# Side-chain variants of a minibinder against VapC15

A single tyrosine stands out among the leucines and arginines of the target site on ribonuclease VapC15 from *Mycobacterium tuberculosis*. A 94-residue minibinder faces this surface with its third and fourth helices. All structures and effects described here are computed predictions, not measurements.

Target sequence: MIVDTSVWIAYLSTSESLASRWLADRIAADSTVIVPEVVMMELLIGKTDEDTAALRRRLLQRFAIEPLAPVRDAEDAAAIHRRCRRGGDTVRSLIDCQVAAMALRIGVAVAHRDRDYEAIRTHCGLRTEPLF

Starting binder: SPLKLYNLLKQLAAAIGAENPDEKEVKRLLDETLAAAEALAKEYKDSQTKEGKDMYIVGQNVIKLIKKIAKNYHKMSKFSKVVFVNRLVQILSP

Each variant is built on the best design so far, called the template, and compared with it. Mutations are always in the binder.

## Tryptophan in place of Phe79

Phe79, on helix 4, rests against target Glu16, Arg21 and Ala24. With tryptophan here, the predicted effect is neutral and the template stands. The larger ring keeps those partners and adds Ser20, a gain perhaps offset by contacts lost at binder Gln90 and Pro94.

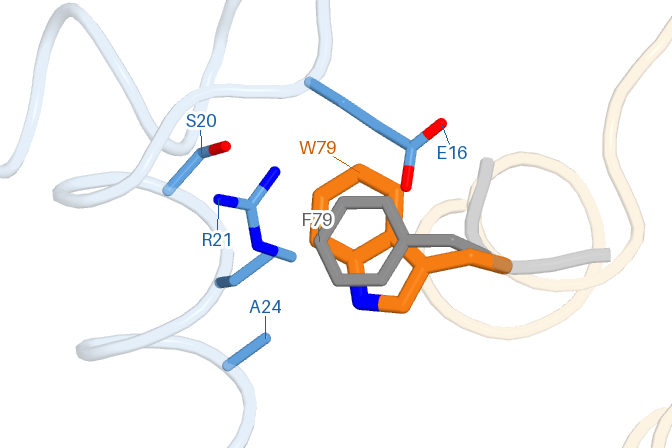
Tryptophan (orange) in place of Phe79 (gray), with target Glu16, Ser20, Arg21 and Ala24 in blue. These views use one predicted model apiece and draw its polar contacts as dashes; a bond that most other predictions lack is treated as absent in the text.

## Asparagine in place of Asp31, isoleucine in place of Arg87

Asp31 has no lasting target contact, while Arg87 lies against target Tyr11 and Leu12 and hydrogen-bonds to the Leu12 backbone. The pair is expected to help greatly, and the variant becomes the template. Ile87 touches only Tyr11, and binder Phe79 now reaches target Thr14 and Ser15. A compact nonpolar group probably suits the tyrosine ring better than a partly buried charge, although neither mutation is tested alone.

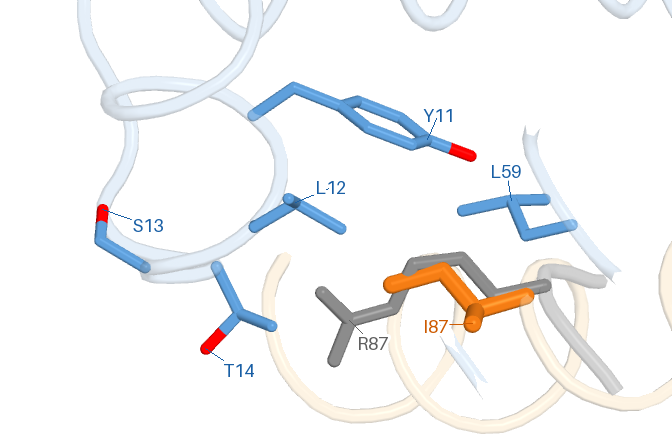
Isoleucine in place of Arg87, near target Tyr11, Leu12 and Leu59.

## Histidine in place of Asn61

Asn61, on helix 3, touches target Leu55. Histidine is expected to make little difference and is not kept. It meets the same leucine and finds no further partner.

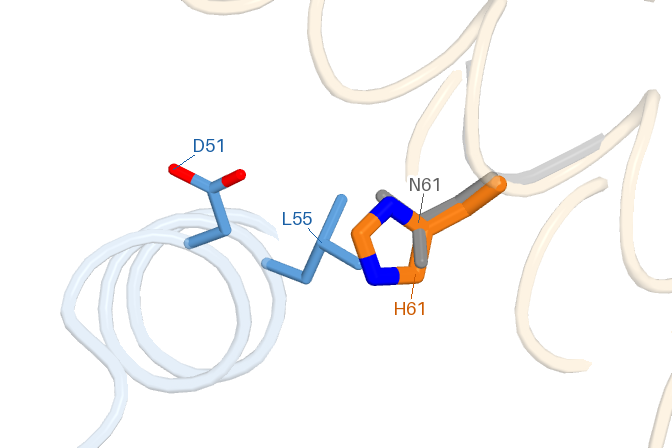
Histidine in place of Asn61, with target Asp51 and Leu55.

## Lysine in place of Phe79, glutamine in place of Ile91, glutamate in place of Ser93

Phe79 covers a target patch between Thr14 and Ala24. Ile91 sits against target Leu55, Arg58 and Leu59, and Ser93 hydrogen-bonds to target Arg62. The predicted effect is strongly negative, so the template stays. The binder can no longer be placed reliably. Losing two hydrophobic anchors is a plausible cause, but the three mutations cannot be separated.

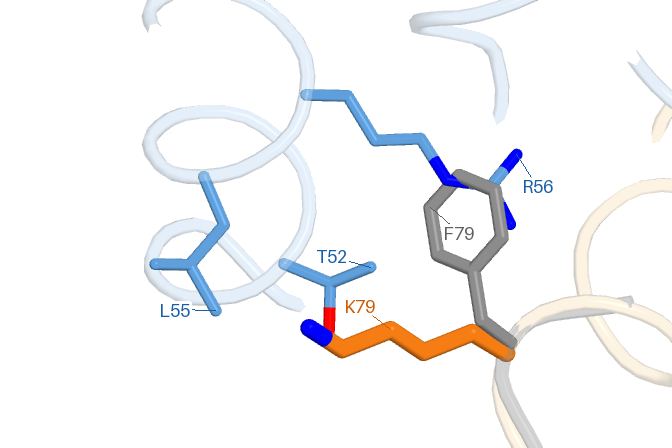
Lysine in place of Phe79, with the old binder overlaid on the new pose near target Thr52, Leu55 and Arg56.

## Aspartate in place of Glu51, leucine in place of Phe84, valine in place of Gln90

Glu51 forms a salt bridge with target Arg58, Phe84 touches target Thr14, and Gln90 meets target Ile27 and Leu59. Together the mutations are predicted to be neutral, and none is retained. Asp51 and Leu84 preserve the old contacts, while Val90 touches target Leu59, Arg62 and Phe63. Added packing elsewhere may balance hydrogen bonds lost at binder Ile91 and Ser93.

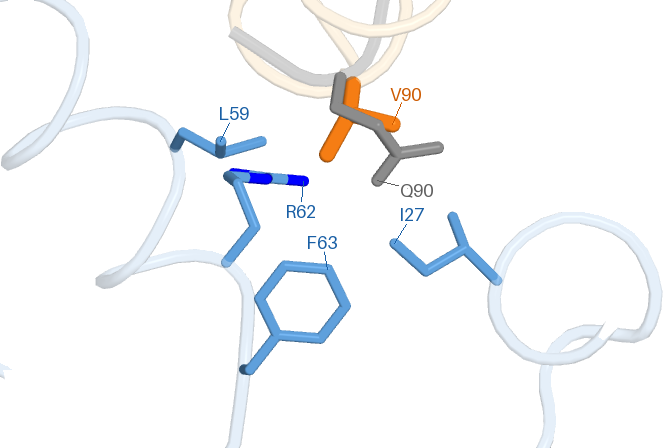
Valine in place of Gln90, among target Ile27, Leu59, Arg62 and Phe63.

## Valine in place of Gln60, leucine in place of Phe84

Gln60 lacks a consistent target partner, and Phe84 leans on target Thr14. The predicted effect is negligible, leaving the template unchanged. Val60 also finds no partner, and Leu84 still reaches Thr14, which suggests that this contact needs no aromatic ring.

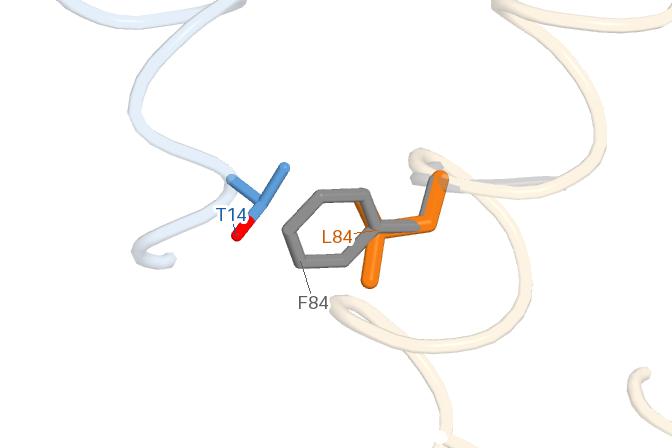
Leucine in place of Phe84, beside target Thr14.

## Glutamate in place of Lys50

Lys50 holds its positive charge near target Arg57. Reversing that charge is expected neither to help nor to hurt, so lysine remains. Glu50 does form a salt bridge with Arg57, and the contacts do not explain why this brings no benefit.

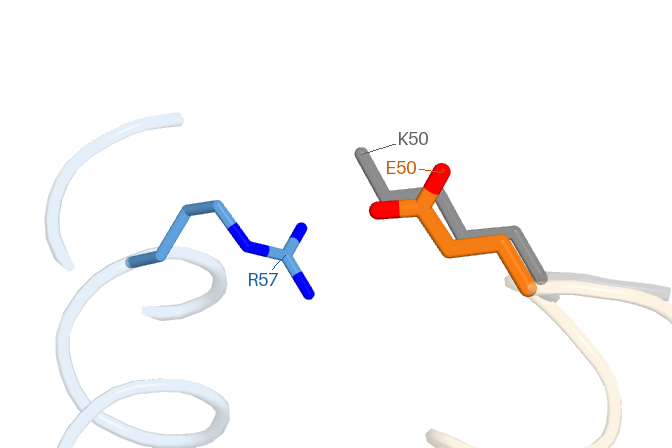
Glutamate in place of Lys50, beside target Arg57.

## Lysine in place of Asp54, tryptophan in place of Ile57, glutamate in place of Ser93

Asp54 forms salt bridges with target Arg57 and Arg58, Ile57 touches target Asp51 and Leu55, and Ser93 hydrogen-bonds to target Arg62. This combination is expected to hurt severely and is dropped. Trp57 makes broader contacts and Glu93 pairs with Arg62, but Lys54 puts a positive charge beside Arg58, which also loses its bridge to binder Glu51. Repulsion is a likely contributor, though the other two mutations may share the cost.

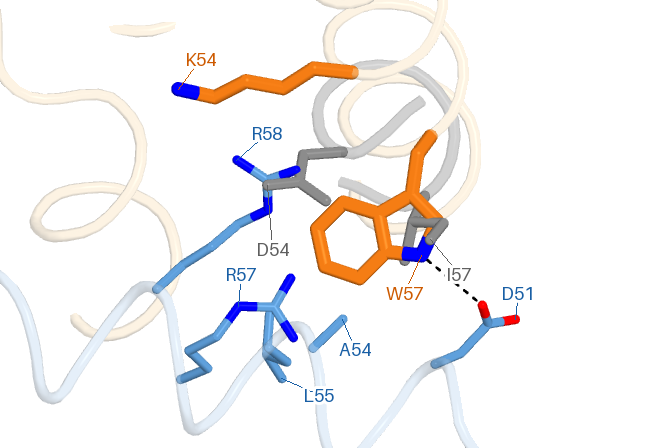
Tryptophan in place of Ile57 and lysine in place of Asp54, with target Asp51, Leu55, Arg57 and Arg58.

## Tryptophan in place of Asp54, asparagine in place of Ile57, glutamate in place of Ile91

Asp54 pairs with target Arg57 and Arg58, and both isoleucines contact target Leu55. A large negative effect is predicted, and the template is kept. With no dependable placement of the binder, new contacts cannot be read. Removing the salt bridges while offering polar groups to a leucine surface probably undermines the interface.

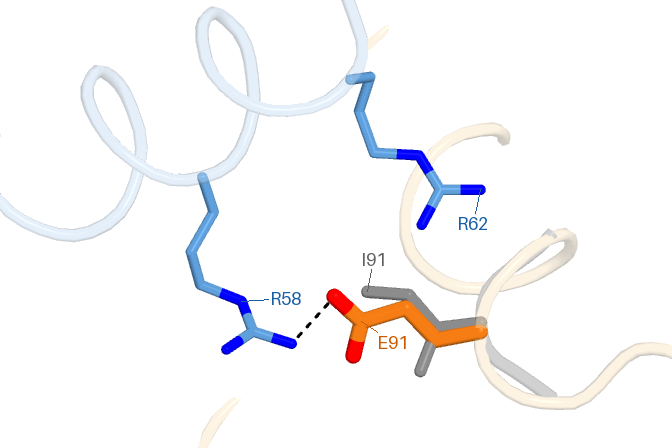
Glutamate in place of Ile91, with the old binder overlaid on the new pose near target Arg58 and Arg62.

## Leucine in place of Phe79, glutamine in place of Pro94

Phe79 spreads across the target patch around Ser20 and Arg21, and the backbone of terminal Pro94 hydrogen-bonds to target Arg62. These mutations are expected to hurt greatly and are not carried forward. The binding arrangement becomes uncertain. Leucine may be too small to replace a broad ring, although a role for Gln94 cannot be excluded.

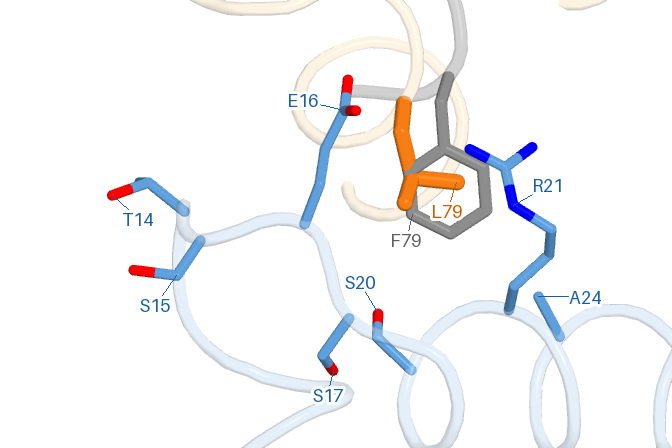
Leucine in place of Phe79, near target Thr14, Glu16, Ser20, Arg21 and Ala24.

## Tyrosine in place of Glu51, histidine in place of Asn61, glutamine in place of Phe84

Glu51 pairs with target Arg58, while Asn61 and Phe84 touch target Leu55 and Thr14, respectively. The predicted effect is slightly positive, and all three mutations enter the template. Tyr51 only grazes Arg58, and His61 and Gln84 keep their predecessors' partners. The contacts offer no clear reason for the gain, and His61 alone is predicted to be neutral.

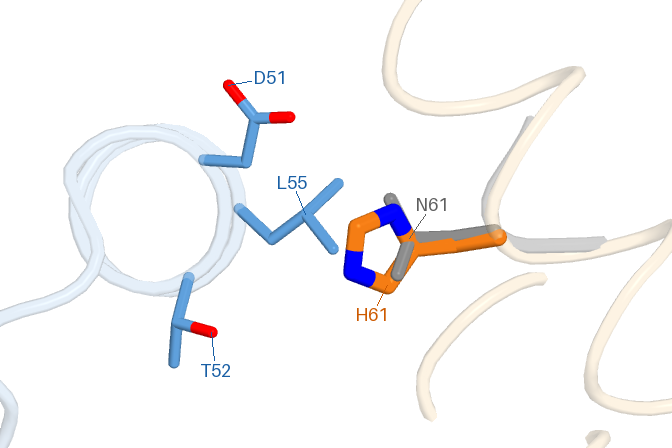
Histidine in place of Asn61, with target Asp51, Thr52 and Leu55.

## Phenylalanine in place of Leu88

Leu88, on helix 4, makes no persistent contact with the target. Phenylalanine is expected to help, and it joins the template. The ring reaches target Leu55, while binder His61 gains a hydrogen bond to target Asp51. The larger side chain probably fills space that leucine leaves open, outweighing a backbone hydrogen bond lost at binder Ile91.

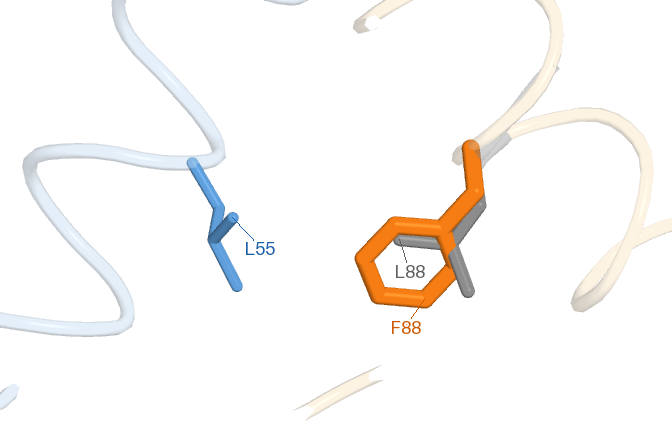
Phenylalanine in place of Leu88, beside target Leu55.

## Asparagine in place of Val83, leucine in place of Gln90

Val83 touches target Tyr11 and Thr14, and Gln90 lies against target Ile27 and Leu59, with a backbone hydrogen bond to Arg62. Essentially no change is predicted, so the template holds. Asn83 hydrogen-bonds to the Tyr11 backbone, and Leu90 keeps both nonpolar partners. Hydrogen bonds gained around the target's loop may be offset by losses, including the bond between binder His61 and target Asp51.

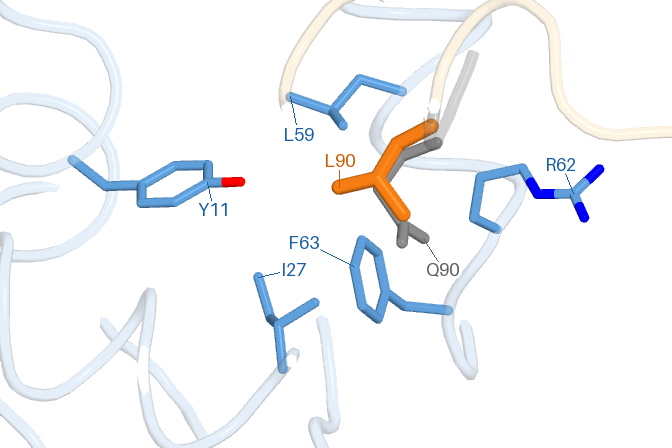
Leucine in place of Gln90, near target Ile27, Leu59, Arg62 and Phe63.

## Phenylalanine in place of Val83, tryptophan in place of Ser93

Val83 sits against target Tyr11 and Thr14, and Ser93 hydrogen-bonds to target Arg62. Here the predicted effect is strongly negative, and neither mutation is kept. Phe83 touches target Tyr11 and Ala24, while binder Phe79 loses target Ser15, Ser20 and Ala24. Trp93 meets Arg62 without a hydrogen bond. The new ring at 83 may crowd Phe79 off its patch, though either mutation could be responsible.

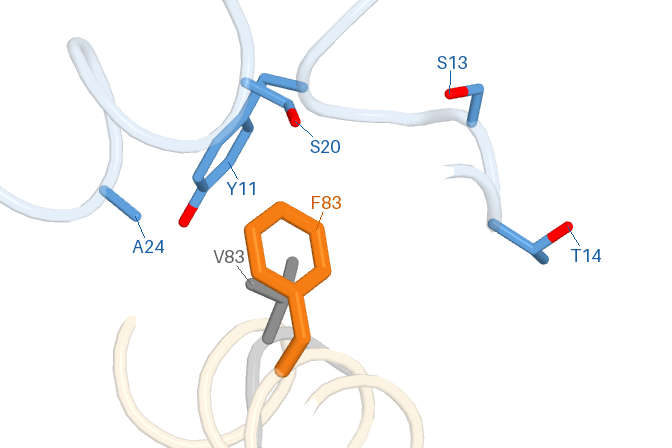
Phenylalanine in place of Val83, near target Tyr11, Thr14, Ser20 and Ala24.

## The resulting design and what the predictions favor

The best design carries Asn31, Tyr51, His61, Gln84, Ile87 and Phe88. Its interface is confidently modelled and is predicted to be far better than that of the starting binder.

Final binder: SPLKLYNLLKQLAAAIGAENPDEKEVKRLLNETLAAAEALAKEYKDSQTKYGKDMYIVGQHVIKLIKKIAKNYHKMSKFSKVVQVNIFVQILSP

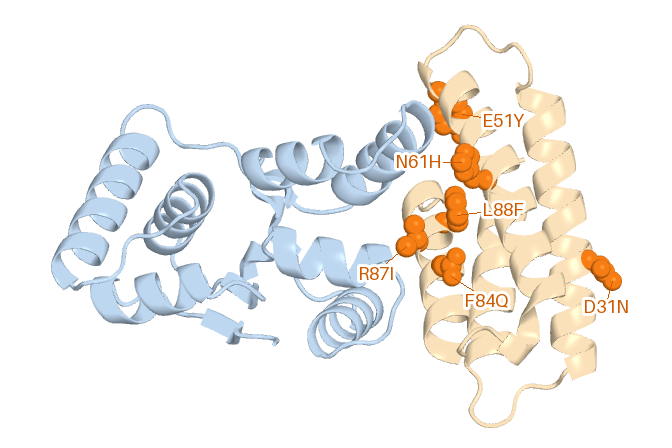
The final complex, with the target pale blue, the binder pale orange and side chains that differ from the start as orange spheres.

The predictions favor a largely hydrophobic face on binder helix 4. It offers an aromatic ring at 79 to the target patch around Arg21 and Ala24, compact side chains at 83 and 87 to target Tyr11, and Phe88 and Ile91 to the target's Leu55 surface. Around this core, the favored designs keep binder Asp54 between target Arg57 and Arg58, binder Ile57 on target Leu55, and a small hydrogen-bonding serine at 93 beside target Arg62. Binder positions 50, 51, 61, 84 and 90 tolerate the alternatives tried.

The features to avoid are inferred from combined mutations, so each is less certain. They are arginine at 87, a nonaromatic residue at 79, polar groups at 91, loss of the acid at 54, and bulky rings at 83 and 93.